Side-chain swaps in a minibinder against dihydrofolate reductase

Target, dihydrofolate reductase: MFIMIGAMSKNNCVGKNNSLPWNIPSDLQFFKQNTERKTVIMGWNTYISLHQRPLPNRENIVLVKDDFQVDDLRGYKTDGFLFLTYGEIIDYELSMPEMEFFVIGGPKTWDLFRGKYDKAIISRVQVDIEDGDAFVADRCFEGLVLRNSVHPPNELDIVNDDYRYMIWYYQKK

Starting binder: MKTIEEELQDAFQRLRGAMLEALRIGIPGSRLSELFREVLRIYGQLKEAEDDGELEELIEEIEEIAEEVEEMIEEFKRRKR

Computed backbone of the complex, before any changes:
């Protein structure tokens, strides 16, 4: 199954100058708890923003364009990553019907998988970011219904978070 | 006795297990991506397979790639020691 996961502001902002517009350590821990020992799918800009370092203890997939050649990776750090096209990722998910594939961003990658998500787990950050430059389109949630909104789990340490947030759980209609 | 579909899932799970270990120990993702993309192409052909003989051949191809990755892991571990 495909699962959308990410954090966004009240106005759907997810980025500014190739970085998050906040520091929310408890949400990073929540993200880890959901994705650890799972498969994550990221776009090229996310791979670069991670400094080409794989998220530990996860299968890391970088989405590449359809005409991708392995020689295009010259000069990049590839350790810990698989590089797959959209069609190849779809085939991989079909081959593993019990497996969870977390689409972790960015905005273009989330939009490409619209209509494919079985679930979405969204950290709704309680701020409007007016000067951001990366936004999630509402169409990314097509075919999904918000089922539940909860506080972050009590075991998470929120003392150093820039903003409060709620966890929004979507599932397929 | 396993069905063809169970043999296919076993072969694919064997390959994925080997790929995850290879990624974990630092075998380059570019090489592993070439092999995994070939397996996904083979898996796509299974939809068009007309008989059990074709399915068995495709399963054997997946198993051969899994063995190749397993050998890469063992060679990589030996070079690190």
């Amino acid at each position: 199954m495909f699962i959308m996961i990410g954090a966004m502001s009240k106005n759907n902002c997810v980025g500014k100058n190739n970085s998050l517009p906040w520091n929310i350590p408890s949400d990073l821990q929540f993200f880890k708890q959901n994705t650890e020992r799972k498969t994550v799918i990221m776009g090229w800009n996310t791979y670069i923003s991670l400094h080409q370092r794989p998220l530990p203890n996860r299968e890391n997939i970088v989405l590449v364009k359809d005409d991708f050649q392995v020689d295009d990776l010259r000069g990049y750090k590839t350790d810990g990553f698989l590089f797959l096209t959209y069609g190849e990722i779809i085939d991989y998910e079909l081959s593993m019907p019990e497996m969870e594939f977390f689409v972790i961003g960015g905005p273009k990658t989330w939009d490409l998988f619209r209509g494919k998500y079985d679930k979405a787990i969204i950290s709704r950050v309680q701020v409007d970011i007016e000067d951001g430059d990366a936004f999630v389109a509402d169409r990314c949630f097509e075919g999904l219904v918000l089922r539940n909104s909860v506080h972050p789990p009590n075991e998470l340490d929120i003392v150093n978070d820039d903003y409060r947030y709620m966890i929004w759980y979507y599932q397929k209609k | 006795m396993k069905t063809i579909e169970e043999e296919l899932q076993d072969a694919f799970q064997r390959l994925r297990g080997a790929m995850l270990e290879a990624l974990r120990i630092g075998i380059p993702g570019s090489r592993l991506s070439e092999l995994f993309r070939e397996v996904l192409r083979i898996y796509g052909q299974l939809k068009e397979a007309e008989d059990d003989g074709e399915l068995e051949e495709l399963i054997e191809e997946i198993e051969e790639i899994a063995e190749e990755v397993e050998e890469m892991i063992e060679e990589f571990k030996r070079r690190k020691r």

All structures and outcomes here are computed predictions, and none has been measured in an experiment.

1. What does Arg16→His do in the binder's first helix? Result: predicted affinity falls sharply, and the starting design remains the running best. Arg16 forms a salt bridge with the target's Glu59, hydrogen-bonds to its Thr39 and Tyr92, and rests against its Tyr92 and Met99. The histidine candidate cannot be placed reliably on the target. Histidine is shorter and mostly uncharged, so in this setting it probably cannot replace arginine's polar contacts.

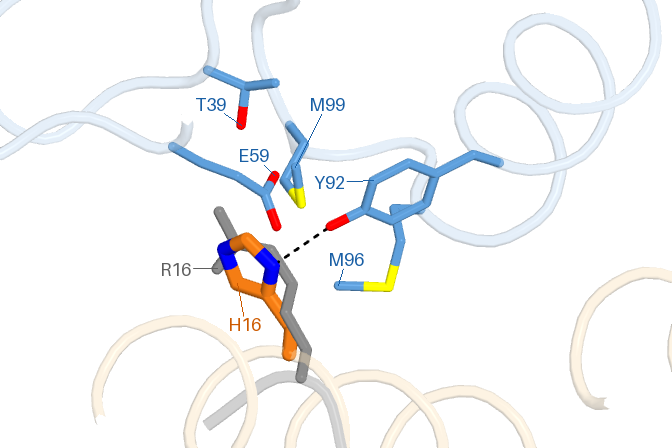
Arg16→His, with the old side chain in gray, the new one in orange, and target residues Thr39, Glu59, Tyr92, Met96 and Met99 in blue. Here and below, any dashes link polar atoms that lie close in one sampled model; the text counts only contacts that most of the models share.

2. How does Met19→Val, one turn further along the helix, fare? Result: predicted binding is improved, and Val19 joins the running best. Methionine only grazes Leu82, on a strand of the target, whereas valine settles against it. A compact, branched side chain may fit this hydrophobic spot better than a long, flexible one.

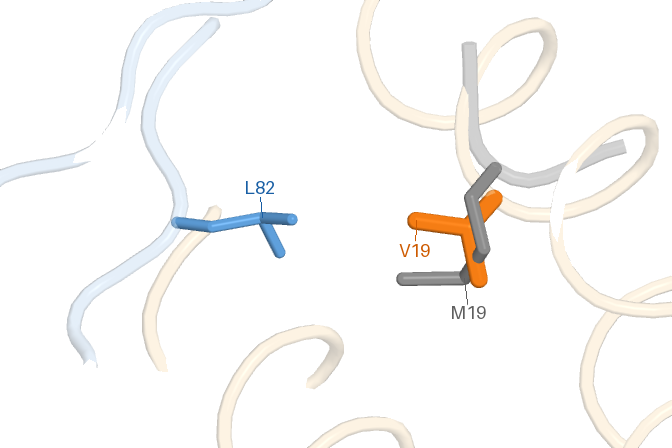
Met19→Val beside the target's Leu82.

3. What happens when Leu20→Glu, Leu23→Phe, Ile27→Leu and Glu34→Asp come together? Result: predicted affinity is lower, and none is kept. In the first helix, Leu20 lies against the target's Glu59, while Glu20 finds no lasting partner, perhaps because like charges repel. The other positions keep their target neighbors: Gly80, Phe81 and Leu82 for Phe23, Val70 for Asp34 in the second helix, and a faint touch of Asp79 for Leu27 in the loop. Elsewhere, binder Phe12 loses target Tyr92, and binder Val19 loses target Leu82. No single swap can be blamed.

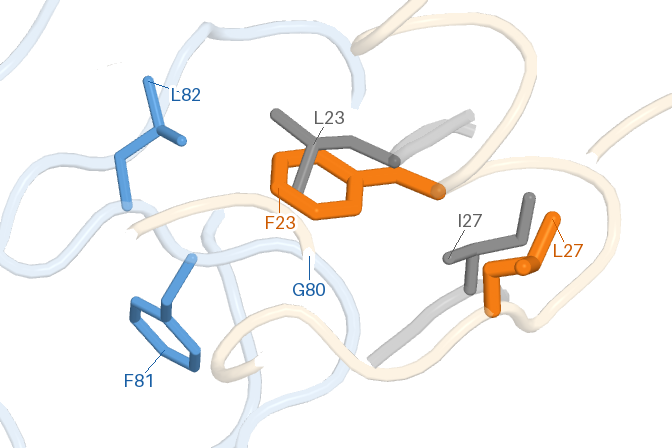
Leu23→Phe and Ile27→Leu with the target's Gly80, Phe81 and Leu82.

4. What is the effect of Ser33→Asp in the second helix? Result: the swap is strongly disfavored by the calculation, so serine stays. Ser33 sits against the target's Phe83 and hydrogen-bonds to its backbone, while the aspartate candidate has no dependable bound arrangement. A small hydroxyl can donate a hydrogen bond at close quarters. Aspartate normally cannot, and its charge is probably costly to bury against the strand.

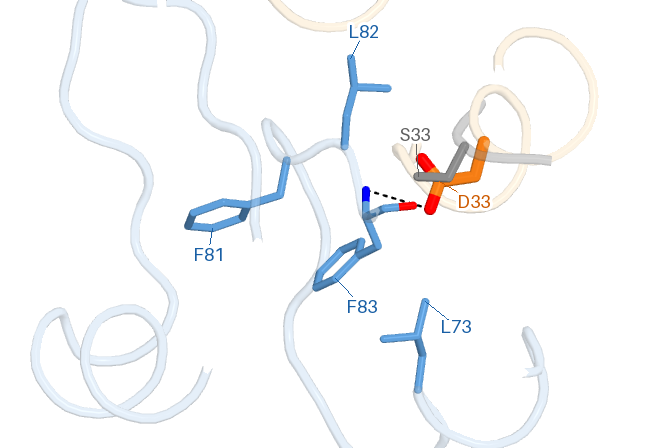
Ser33→Asp with the target's Leu73, Phe81, Leu82 and Phe83.

5. How does the binder respond to Leu23→Val? Result: predicted affinity drops steeply, and the running best keeps leucine. Leu23 covers the target's Gly80, Phe81 and Leu82, where a loop runs into a strand. With valine, the binder's position becomes uncertain. Phenylalanine retained these contacts in candidate 3, which suggests that valine is too short to reach them.

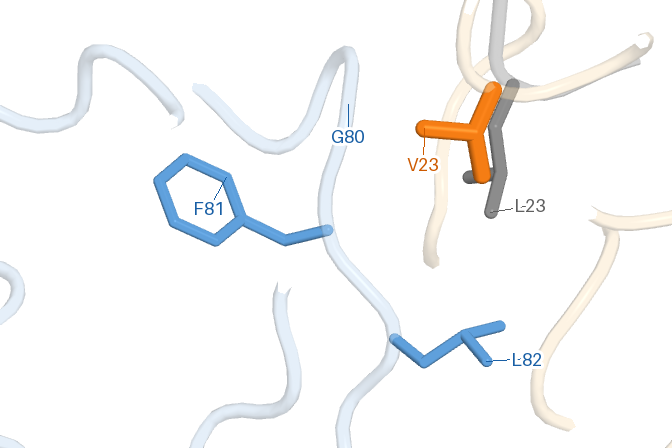
Leu23→Val next to the target's Gly80, Phe81 and Leu82.

6. What does Gln13→Lys change in the first helix? Result: predicted affinity rises, and Lys13 is carried forward. Both glutamine and lysine lean on the target's Met96, so the contacts do not explain the gain. Lysine's longer hydrocarbon stretch or its positive charge could contribute.

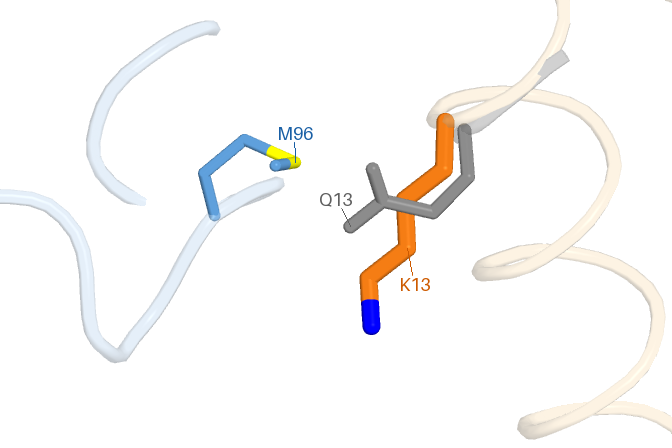
Gln13→Lys beside the target's Met96.

7. How does Arg16→His fare with Val19 and Lys13 in place? Result: predicted binding is greatly reduced, and the running best is unchanged. His16 keeps the hydrogen bond to the target's Tyr92 and lies against its Tyr92, Met96 and Met99, but the salt bridge to its Glu59 is gone. Binder Phe12 also loses target Tyr92 and Met96, and binder Lys13 loses that same methionine. The cost may combine the missing charge pair with looser packing nearby.

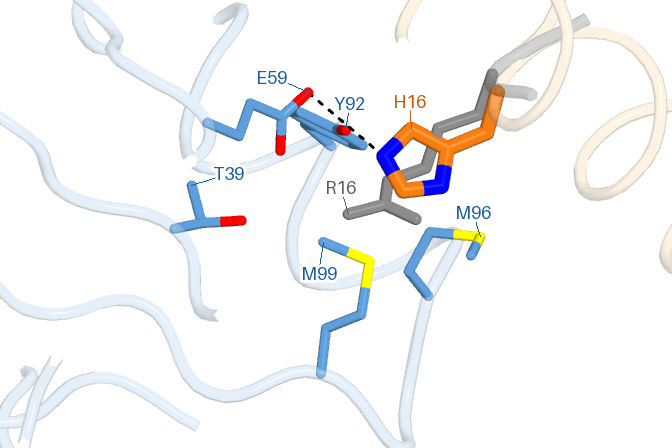
Arg16→His among the target's Thr39, Glu59, Tyr92, Met96 and Met99.

8. What comes of combining Arg16→His with Ser30→Gly, Tyr43→Val and Gly44→Val in the second helix? Result: the set is expected to enhance affinity, and all four swaps enter the running best. His16 again gives up the salt bridge to the target's Glu59 while holding its Tyr92 and Met99. Gly30 loses serine's backbone hydrogen bond and packing with target Thr78. Val43 loses tyrosine's hydrogen bond to the backbone of target Leu94 and only brushes target Ser95. Val44, like glycine before it, scarcely reaches target Asp91.

The gains lie elsewhere: binder Leu23 picks up target Glu59 and Phe81, and binder Ile27 forms a backbone-to-backbone hydrogen bond with target Gly80. Meanwhile, binder Phe12, Lys13 and Leu40 lose target Tyr92, Met96 and Leu84, respectively. The binder may have settled closer to the target loop around Gly80, though no one swap can take the credit. A swap that is costly alone can evidently belong to a favored combination.

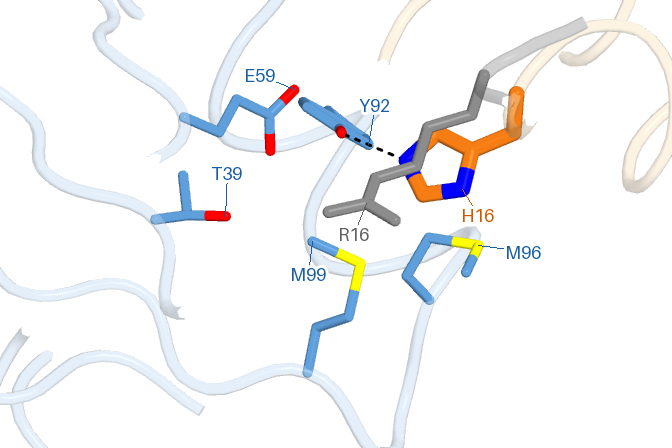
Arg16→His with the target's Thr39, Glu59, Tyr92, Met96 and Met99.

9. Where do Leu20→Phe, Phe36→Trp and Val43→Tyr take the design? Result: predicted affinity is much lower, and the candidate is dropped. Phe20 still meets the target's Glu59, and Trp36, in the second helix, still meets its Leu82, Leu84 and Tyr92. Tyr43 even restores the hydrogen bond to the backbone of target Leu94, although binder Leu32 loses target Leu82. These contacts hardly account for so large a fall. The added aromatic bulk may crowd the interface.

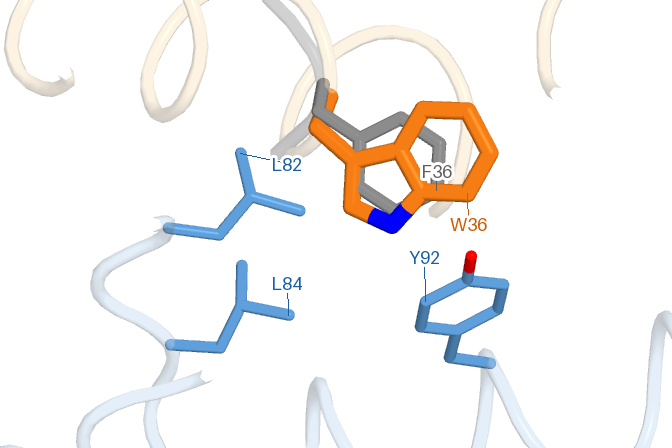
Phe36→Trp with the target's Leu82, Leu84 and Tyr92.

10. What do Leu32→Met, Glu34→Phe and Arg37→Lys do together in the second helix? Result: the calculation strongly disfavors them, and none is carried forward. In the running best, Leu32 touches target Leu82, Glu34 touches target Val70, and Arg37 lies along target Leu84 while forming a salt bridge with target Glu88. The candidate yields no trustworthy complex, so the damage cannot be traced to a particular swap.

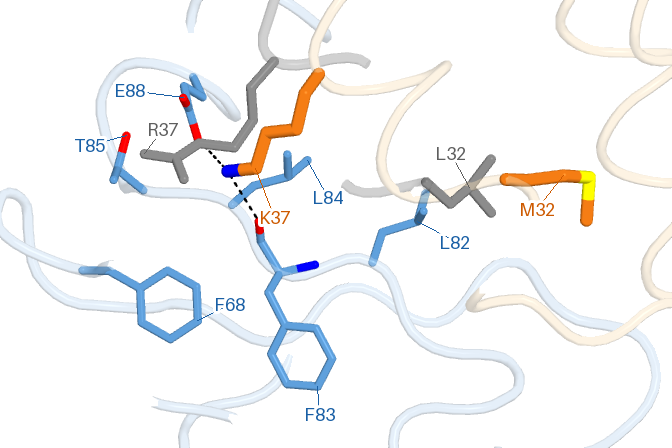
Arg37→Lys and Leu32→Met with target residues including Leu82, Leu84 and Glu88.

11. What follows from Lys80→Asn in the binder's third helix? Result: predicted binding is essentially unchanged, and the running best keeps lysine. Neither side chain makes a persistent contact with the target, which probably explains why removing this charge matters so little.

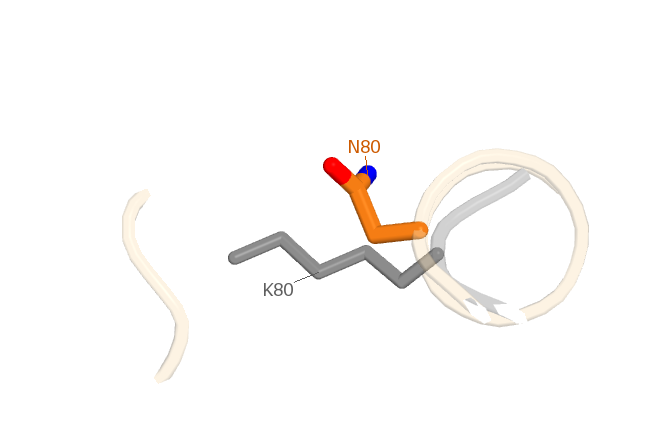
Lys80→Asn, with no target residue close enough to be drawn.

12. How does Asp10→Glu in the first helix play out? Result: predicted affinity stays about level, and the swap is not adopted. It lengthens the side chain by one carbon and preserves the charge, and neither version steadily engages the target.

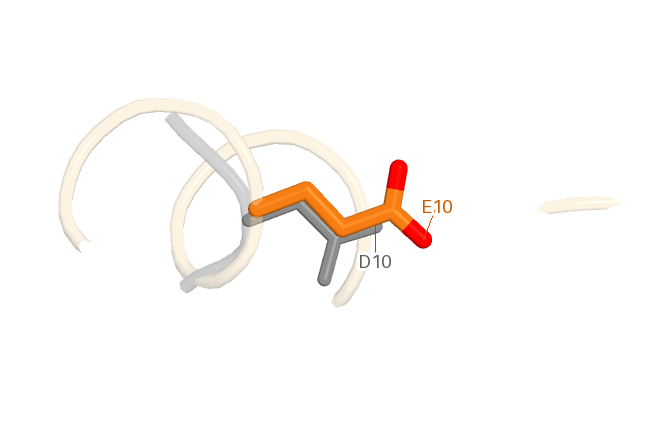
Asp10→Glu, with no target residue near enough to show.

13. What is the joint effect of Leu20→Arg, Arg37→His and Leu40→Tyr? Result: they are expected to reduce affinity greatly, and all are discarded. Beforehand, Leu20 contacts target Glu59, Arg37 pairs with target Glu88, and Leu40, in the second helix, nestles against target Glu88 and Tyr92. Arginine at position 20 might seem a natural partner for that first glutamate, but no reliable complex emerges to show such a pairing. The three effects cannot be separated.

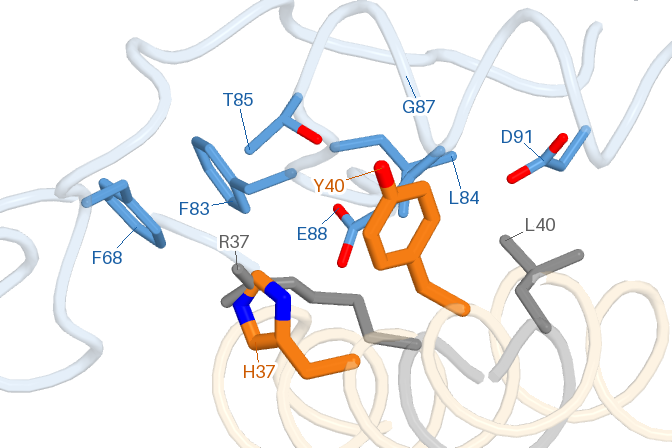
Leu40→Tyr and Arg37→His with target residues including Phe83, Leu84, Glu88 and Asp91.

14. What does Leu20→Asn do on its own? Result: predicted affinity falls a long way, so Leu20 stays. Leucine presses against the target's Glu59, while asparagine hardly reaches it. Binder Leu40 regains target Leu84, but that does not compensate. Position 20 seems to need leucine's shape and nonpolar surface despite its charged neighbor. This fits the losses with glutamate, phenylalanine and arginine, although those came with other swaps.

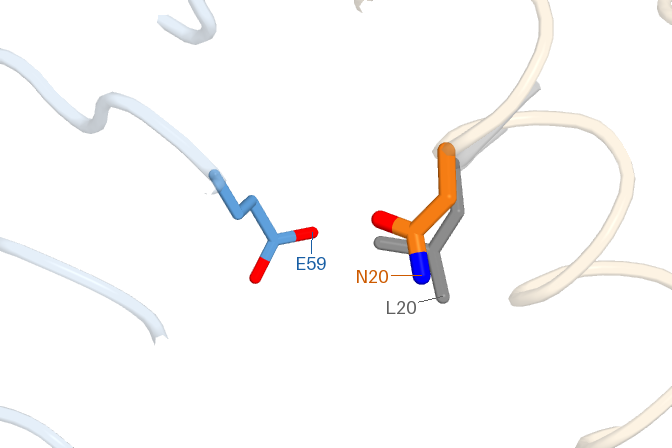
Leu20→Asn beside the target's Glu59.

15. How do Glu5→Lys and Asp10→Glu in the first helix fare alongside Leu46→Gly in the second? Result: predicted affinity is higher, and this candidate becomes the running best. None of these positions holds a steady target contact before or after. However, binder Gln9 regains a hydrogen bond to the backbone of target Ser95 that the starting design had, and binder Val44 now rests against target Asp91. The effect is presumably indirect, perhaps a small shift in the helices. Asp10→Glu was neutral alone, and the source of the gain remains unresolved.

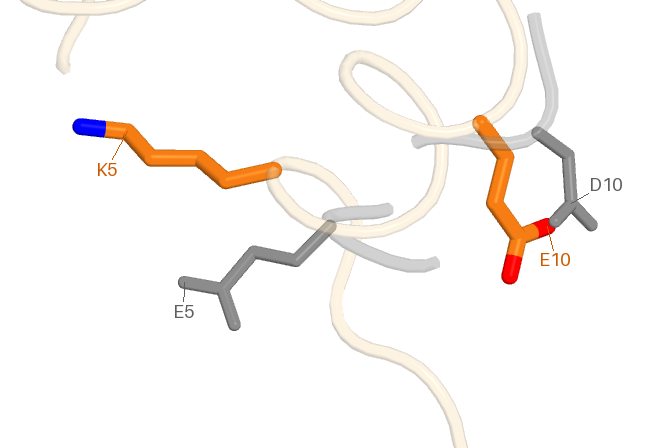
Glu5→Lys and Asp10→Glu, with no target residue close enough to be drawn.

16. What happens with Leu32→Arg? Result: predicted binding is severely reduced, and leucine is retained. Leu32 makes a hydrophobic contact with the target's Leu82, and the arginine candidate finds no convincing placement. A long, charged side chain is probably a poor match for this nonpolar patch.

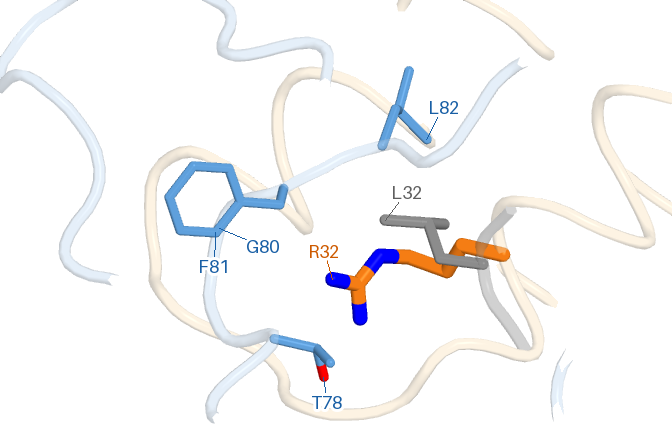
Leu32→Arg, laid onto the earlier design's pose, with the target's Thr78, Gly80, Phe81 and Leu82.

17. How does Arg37→His fare alone? Result: predicted affinity falls, and the running best keeps arginine. Arg37 lies against the target's Leu84 and Glu88 and forms a salt bridge with the latter. His37 still touches that glutamate and hydrogen-bonds to it and to the backbone of target Phe83, but it loses the salt bridge and the Leu84 contact. The new hydrogen bonds apparently do not make up for arginine's charge and reach.

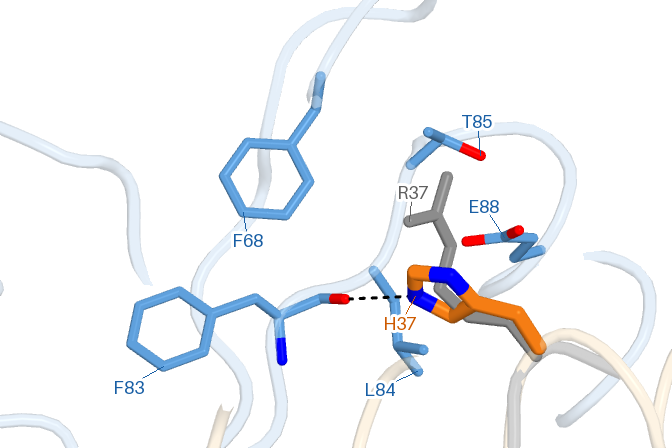
Arg37→His with the target's Phe68, Phe83, Leu84, Thr85 and Glu88.

The best design overall is candidate 15, whose predicted binding is far better than that of the start and whose interface is modelled with confidence. It carries Glu5→Lys, Asp10→Glu, Gln13→Lys, Arg16→His, Met19→Val, Ser30→Gly, Tyr43→Val, Gly44→Val and Leu46→Gly.

Final binder: MKTIKEELQEAFKRLHGAVLEALRIGIPGGRLSELFREVLRIVVQGKEAEDDGELEELIEEIEEIAEEVEEMIEEFKRRKR

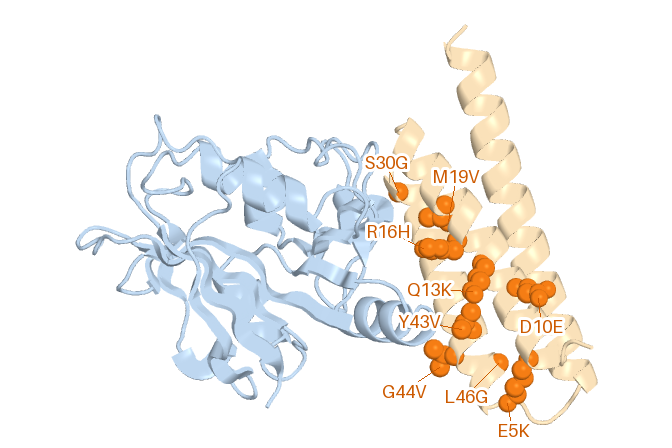
The final complex, with the target in pale blue, the binder in pale orange, and side chains that differ from the start as orange spheres.

The predictions favor a binder that covers the target's Leu82, Leu84 and Tyr92 with closely fitting hydrophobic side chains, here Val19, Leu23, Leu32, Phe36 and Leu40. They also favor leucine at binder position 20, against target Glu59. Around this core, they prefer a small hydroxyl at position 33 for the backbone of target Phe83, arginine at 37 for target Glu88, and lysine over glutamine at 13. Hydrogen bonds from binder Gln9, Ile27 and Gly29 to target Ser95, Gly80 and Thr78, respectively, line the edges. At binder position 16, which hydrogen-bonds to target Tyr92, arginine is preferred in a direct comparison, and histidine is favored only together with the swaps at 30, 43 and 44.

The predictions argue against arginine at binder position 32, aspartate at 33, a shorter side chain at 23, a small polar one at 20, histidine at 37, and added aromatic bulk at 20, 36 and 43 all at once. Single swaps away from the interface, at 10 and 80, make little difference, but a group of such swaps can alter contacts elsewhere, so each combination needs to be judged as a whole.